# Designing a minibinder for a lipocalin-like domain

A tyrosine sits on one strand of this target, among isoleucines and a phenylalanine, offering both a ring to lean on and a hydroxyl to bond with. The target is a lipocalin-like domain-containing protein from Pseudomonadota, possibly just one domain of it. All structures and binding outcomes here come from computation, not measurement.

Target sequence: MTLVGAWLVDETDELALARLGNVLLEFDESGGLRYTIREHDKRQIINLRYRVEGSTIVTDQPSAPQVERTQFSFAEDGVLTLAFGGIPYRFVRAPGS

Starting 64-residue binder: RPFPAFEFEADDDDEDDDEALFARMRESLYILFPPRNEEDEARFERLLEELEEEFKEWRARRRQ

Modelled complex:
Amino acid sequence: MTLVGAWLVDETDELALARLGNVLLEFDESGGLRYTIREHDKRQIINLRYRVEGSTIVTDQPSAPQVERTQFSFAEDGVLTLAFGGIPYRFVRAPGS
Amino acid sequence: RPFPAFEFEADDDDEDDDEALFARMRESLYILFPPRNEEDEARFERLLEELEEEFKEWRARRRQ
Repeated sequence: MTLVGAWLVDETDELALARLGNVLLEFDESGGLRYTIREHDKRQIINLRYRVEGSTIVTDQPSAPQVERTQFSFAEDGVLTLAFGGIPYRFVRAPGS
Repeated sequence: RPFPAFEFEADDDDEDDDEALFARMRESLYILFPPRNEEDEARFERLLEELEEEFKEWRARRRQ
């Protein structure tokens, strides 16, 4: 299982939808992470850098107050779990990714 | 190569939901970079002020 590719908030995760919204994550092979909030025919994009250390994603941004560490795991059905702030949110691989 | 930290895109000129969109972005930054102490809070507030300025400039350009 690899993080590289595109992921969408799992529609069955009501907490994730309420707190994050319709988020698209795009991890590229060069350490770029694009966090896109899609609402109302608009897209708000946060561009981040990432690297993987074991079961942790280390993220930063030049303007961020700190580097952040997020636990991640893959379920047997291919769902990605990201524990932002220690709260697990579910993501499914986007079609064609 | 430098990439912008924040980008905003719109398919329409409808501004009725702009404040909700900004609020969502602010919440997302708290989720992605939760402040852990008073020093982090101060830096985070500066980040939010810069984001708000960029958002207002983007809205202004759309009106033209």

The binder pairs a strand with target residues R43 to N47 and lays its first helix across the patch around that tyrosine, Y35. Each variant carries edits to the template, the best binder so far, and is compared with it.

## The paired strand and the second helix

Binder E9 forms salt bridges with target R34 and R43, while binder L29 touches target I46. If the binder carried E9Y and L29W, would binding get stronger? No, it is predicted to weaken sharply. Y9 keeps the backbone bond to target R43 but loses both salt bridges, and W29 adds contacts with target Q44 and P62. The lost charge pairing may matter, though the edits cannot be separated.

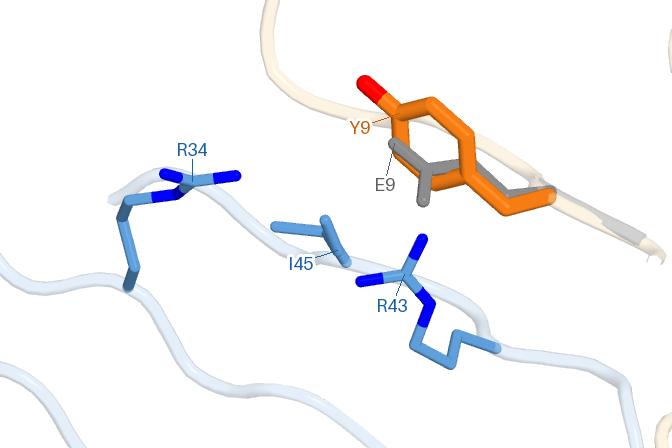
E9Y beside target R34, R43 and I45, with the old side chain gray, the new one orange and target residues blue. Only one of the repeated predictions is pictured each time, with dashes for its possible hydrogen bonds; the description keeps to bonds found in a majority of the models.

Binder A10 rests against target K42, and binder R43 against target P65. How does the A10G, R43I variant compare with the template? Its predicted affinity falls short. I43 still meets P65, but G10 hardly reaches the target, and a neighboring backbone bond to target D41 disappears. Flexible glycine may loosen the strand's end.

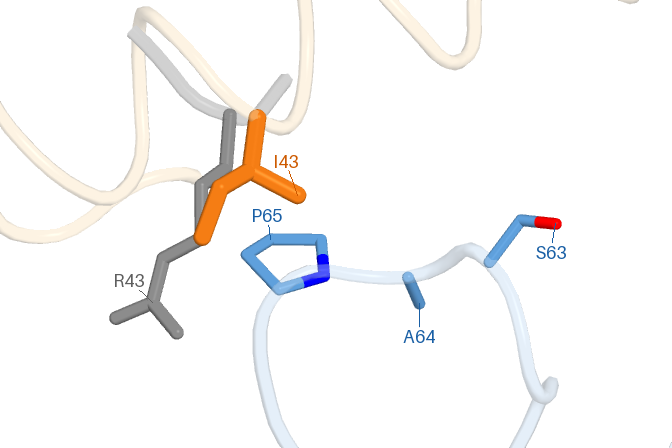
R43I near target S63, A64 and P65.

R43D reverses the charge of that same binder residue beside target P65. Might it be expected to bind more poorly? No, binding should be similar. D43 still touches the proline, which has no charge and so probably favors neither sign.

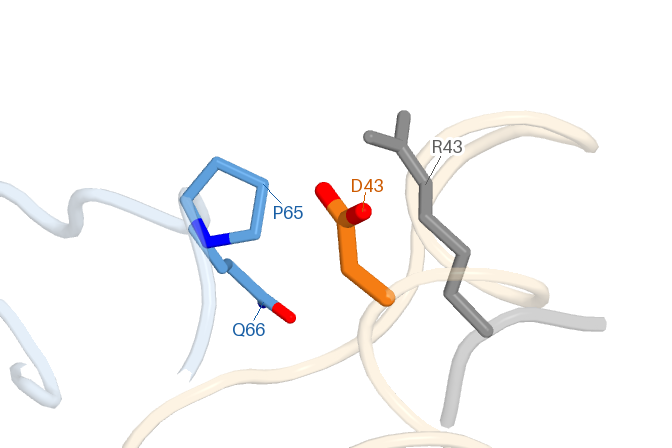
R43D near target P65 and Q66.

## The hydrophobic patch and its surroundings

Binder L32 nestles among target Y35, I46 and F84. Is binding diminished in the L32R variant? Yes, predicted binding drops steeply, and the binder cannot be placed on the target with confidence. A long, charged side chain probably suits this oily hollow badly.

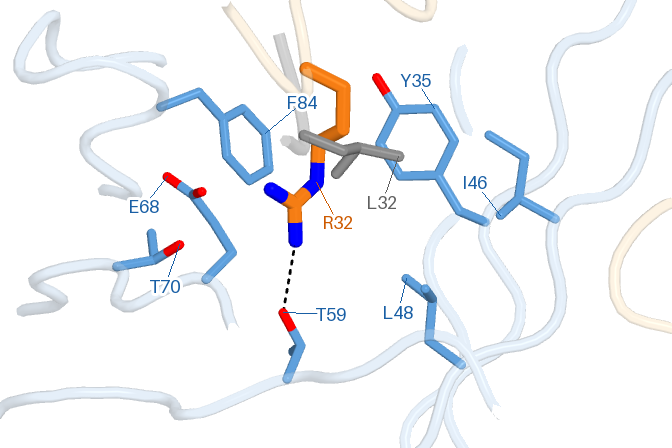
L32R with target Y35, I46, L48 and F84.

Binder D18 only grazes target K42, as binder D40 does target P65 and Q66. Would D18A with D40T strengthen binding? No, the prediction is much weaker. T40 settles against P65 and A18 makes no lasting contact, while binder D11 and D12 lose their salt bridges to target R43 and K42. Removing negative charge near those residues may contribute, but such faint original contacts explain little.

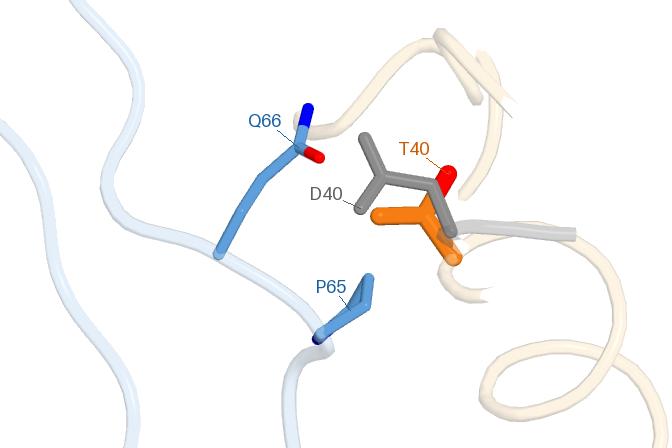
D40T near target P65 and Q66.

R43I now appears alone, replacing the binder arginine that touches target P65. How does its affinity compare with the template's? The predictions match closely. I43 keeps the proline contact, so the position seems tolerant, and A10G becomes the likelier cause of the earlier paired loss.

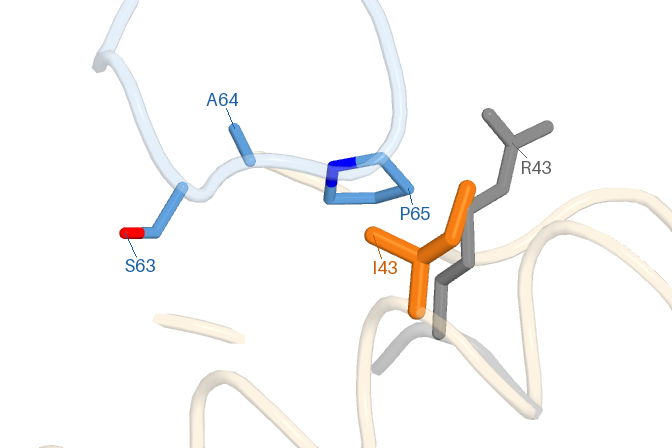
R43I alongside target S63, A64 and P65.

Binder F6, on the paired strand, leans on target I46. Might the F6L variant bind more poorly? Yes, far poorer binding is expected. L6 still reaches I46, but binder P4 loses its bond to target N47, and binder D11 its salt bridge to target R43. The strand may sit differently in this template; the local contact alone does not explain the drop.

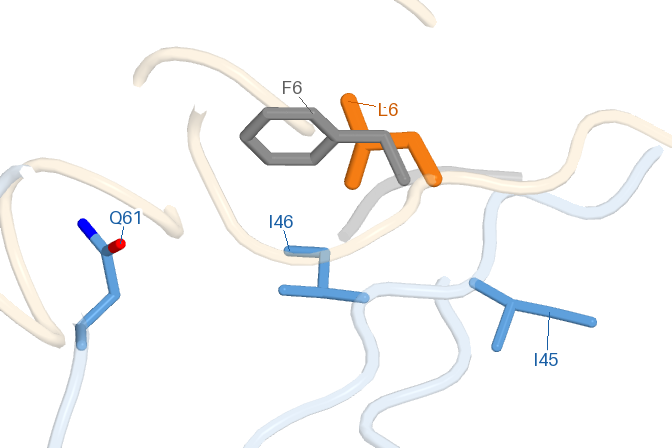
F6L with target I45, I46 and Q61.

Binder R24 hydrogen-bonds to the backbone of target A18 and R19, lies against I37 and forms a salt bridge with E39; binder D18 skims target K42. Is binding diminished by D18R with R24A? Yes, greatly, in the prediction. A24 is too short for any of those bonds, and R18 finds no stable partner. Losing the arginine's network is a plausible cause, though a positive charge near target K42 could also hurt.

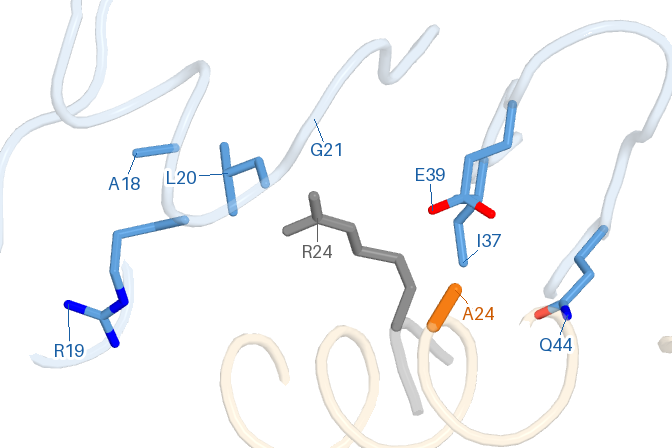
R24A with target A18, R19, I37 and E39.

A10L enlarges the binder alanine that meets target K42. Would binding get stronger? No, it is predicted to become much weaker. L10 still touches K42, but binder D14 loses its backbone bond to that lysine. With the glycine result, this suggests that alanine is a good fit: small, yet less floppy than glycine.

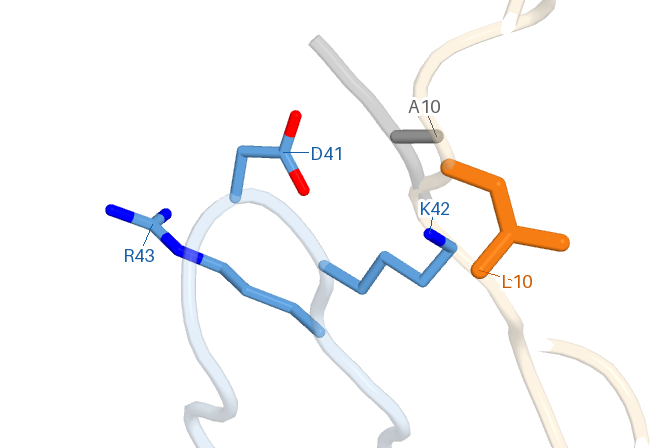
A10L beside target D41, K42 and R43.

L32M changes the binder leucine lodged among target Y35, I46 and F84. How does this variant compare with the template? It falls short in predicted affinity. M32 keeps Y35 and F84 but no longer meets I46. Methionine is hydrophobic too, so leucine's branched shape probably fills the hollow better.

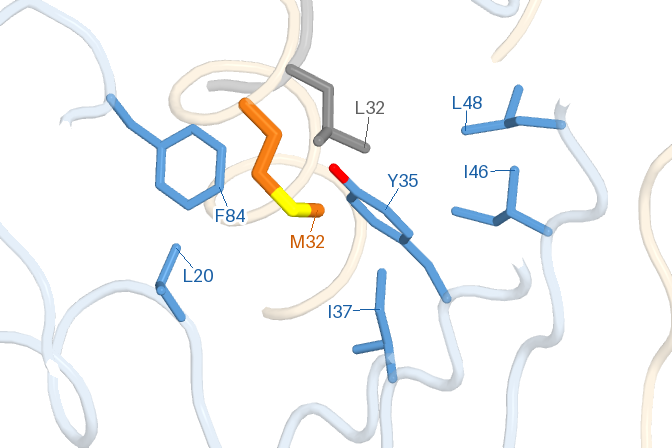
L32M with target Y35, I46 and F84.

## The first helix and the strand's flanking loops

Binder R24 links target A18, R19 and E39, while binder S28 lies just within reach of target L20, Y35, I37 and I46. Might R24Q with S28D bind more poorly? Yes, much poorer binding is expected, and no reliable bound arrangement emerges. Glutamine cannot form the salt bridge, and aspartate brings charge to a largely nonpolar surface; either could be responsible.

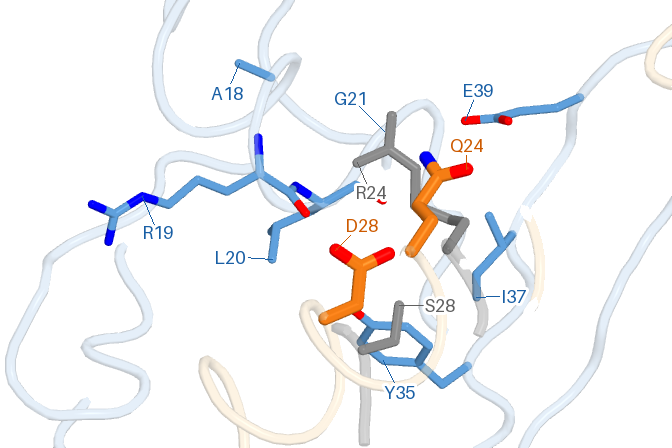
R24Q and S28D, overlaid on the template's pose, with target R19, L20, Y35, I37 and E39.

Binder P4 makes a backbone bond to target N47, and binder L21 lies along target K42 and Q44. Is binding diminished with P4V and L21F? Yes, it is predicted to be. F21 adds contact with target R43, but V4 hardly touches the target. Binder P2 and F3 take over the bonding to N47, while binder A5 and E7 lose their backbone pairing, so the strand appears to slip.

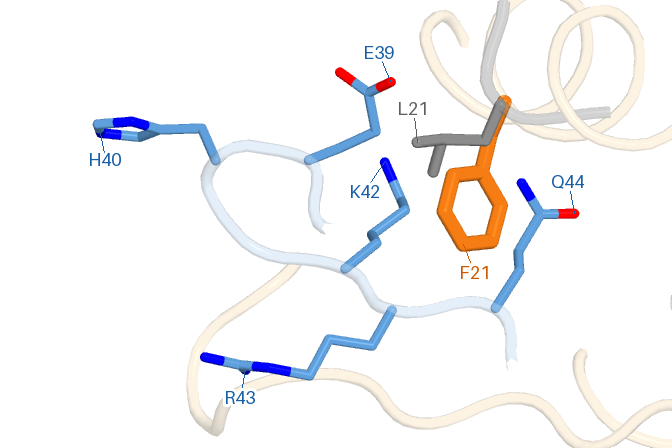
L21F with target K42, R43 and Q44.

Binder D12 forms a salt bridge with target K42 but sits near the like charge of target D41. Would D12N strengthen binding? No, predicted binding stays about the same. N12 gives up the salt bridge and hydrogen-bonds to D41, so lost attraction and relieved repulsion may cancel.

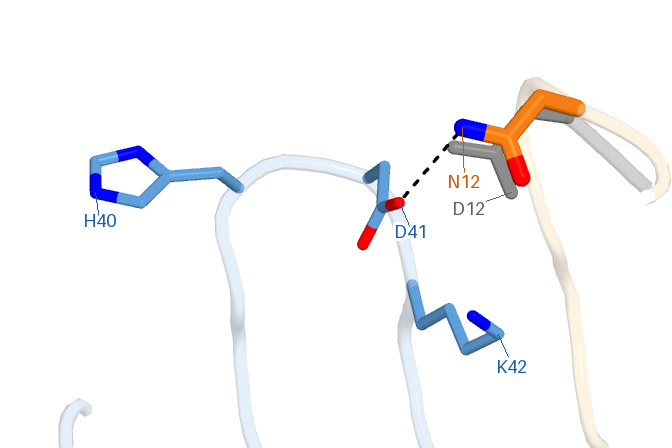
D12N near target H40, D41 and K42.

Binder F8 brushes target R43 and Q44, and binder L32 contacts target Y35, I46 and F84. How does F8A with L32V compare with the template? Its predicted affinity is far lower. A8 scarcely meets the target, and V32 falls short of I46. Valine may underfill the hollow, though removing the ring at binder position 8 could also disturb the fold.

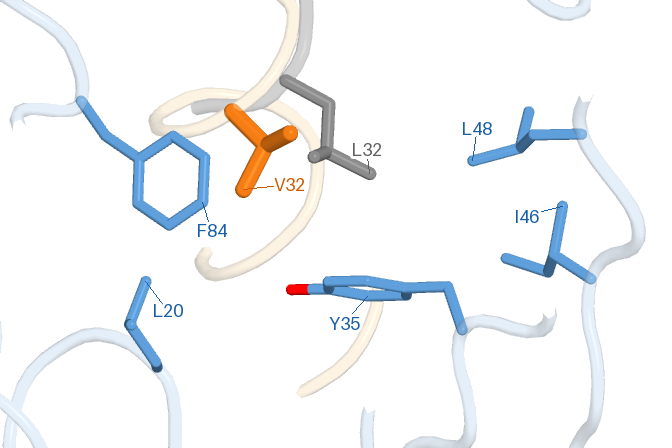
L32V with target Y35, I46 and F84.

S28N lengthens the binder serine that only skims target L20, Y35, I37 and I46. Might this variant bind more poorly? No, it should bind better, and it becomes the template. N28 fits against L20, Y35 and I37, and hydrogen-bonds to both Y35 and the L20 backbone. A neutral amide seems to fill the gap while satisfying the polar groups there. Binder L32 loses touch with target I46 here too, so that contact alone cannot explain the losses at position 32.

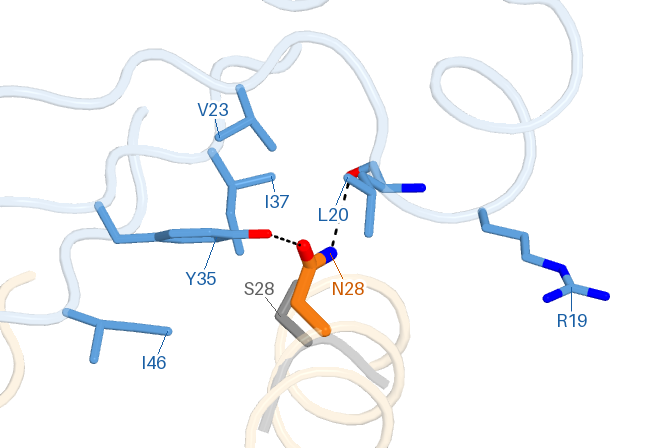
S28N with target L20, Y35 and I37.

On the template carrying S28N, binder D12 still lies between attraction to target K42 and repulsion from target D41. Is binding diminished by D12S? No, it is predicted to be about unchanged. S12 hydrogen-bonds to D41, apparently making the same even trade as asparagine.

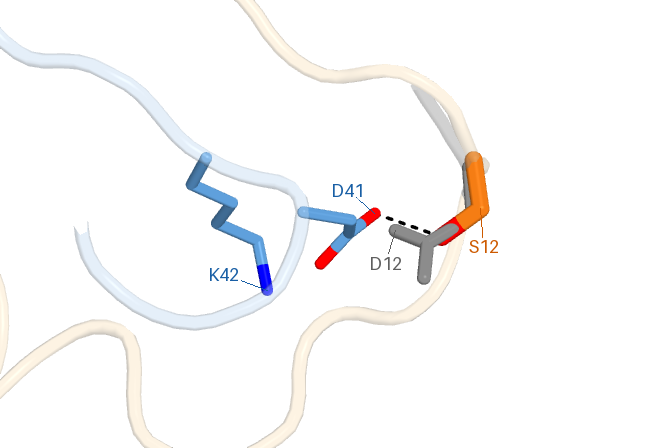
D12S near target D41 and K42.

Binder E7 pairs its backbone with target I45, and also bonds to target R34 and N47. Would E7A strengthen binding? No, the prediction stays about level. A7 loses the salt bridge and the N47 bond but keeps the pairing and contact with I45, which suggests that the backbone matters most here.

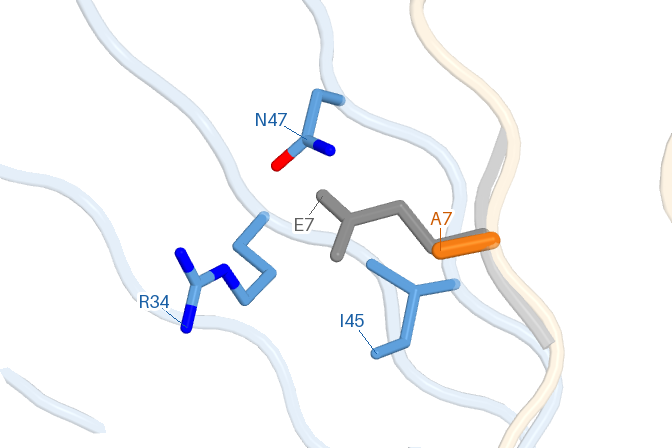
E7A with target R34, I45 and N47.

Binder F3 rests on target N47, and binder M25 on target Q44 and I46. How does F3E with M25S compare with the template? It outperforms it in predicted affinity, and both edits are carried forward. E3 has little contact with N47, while S25 hydrogen-bonds to Q44. A small hydroxyl may suit that glutamine, but neither edit is tried alone.

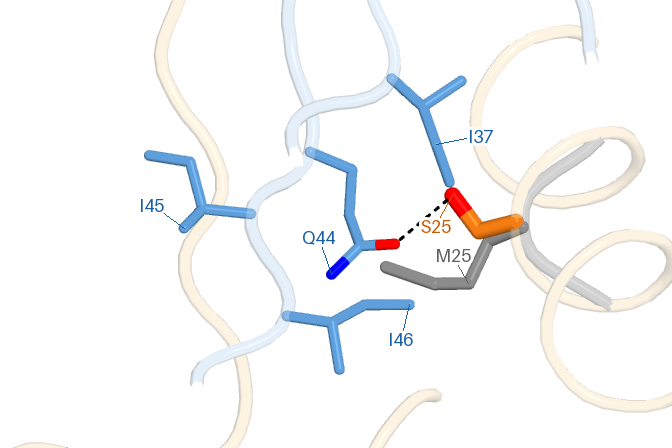
M25S with target I37, Q44 and I46.

In this template, binder F6 touches target I46 and binder D17 touches target H40. Might F6L with D17G bind more poorly? No, binding should be similar, and the template stays. L6 keeps I46, while G17 leaves H40. F6L was costly before, so its effect seems to depend on the surrounding sequence, whether D17G or the accumulated edits.

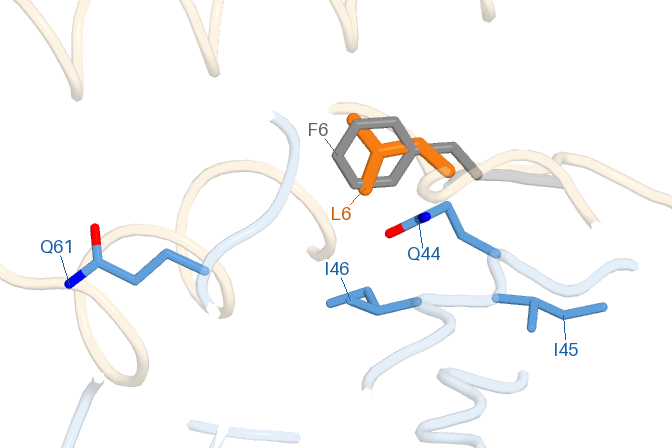
F6L beside target Q44, I45, I46 and Q61.

## The whole interface

The best design carries F3E, M25S and S28N. It is predicted to bind far better than the starting binder, with a confidently modelled interface.

Its sequence: RPEPAFEFEADDDDEDDDEALFARSRENLYILFPPRNEEDEARFERLLEELEEEFKEWRARRRQ

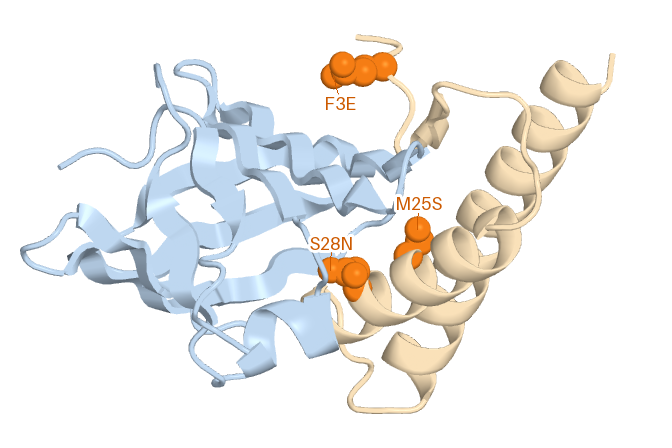
The final complex, with the target pale blue, the binder pale orange and side chains that differ from the start as orange spheres.

The predictions favor a binder strand whose backbone stays paired with target R43, I45 and N47. Along it, they favor alanine at binder position 10 over glycine or leucine, and probably an acid at 9 facing target R43. Phenylalanine is the safer choice at 6.

On the first helix, they favor leucine at 32 against target Y35 and F84, and asparagine at 28 bonding to target Y35 and the L20 backbone. Arginine at 24, spanning target A18, R19 and E39, looks worth keeping, although it is only ever changed alongside another residue. Serine at 25, facing target Q44, is favored together with glutamate at 3.

Binder positions 7, 12 and 43 tolerate the changes tried. The predictions argue against putting charge in the hydrophobic patch, reshaping the leucine that fills it, or making edits that unsettle the strand pairing.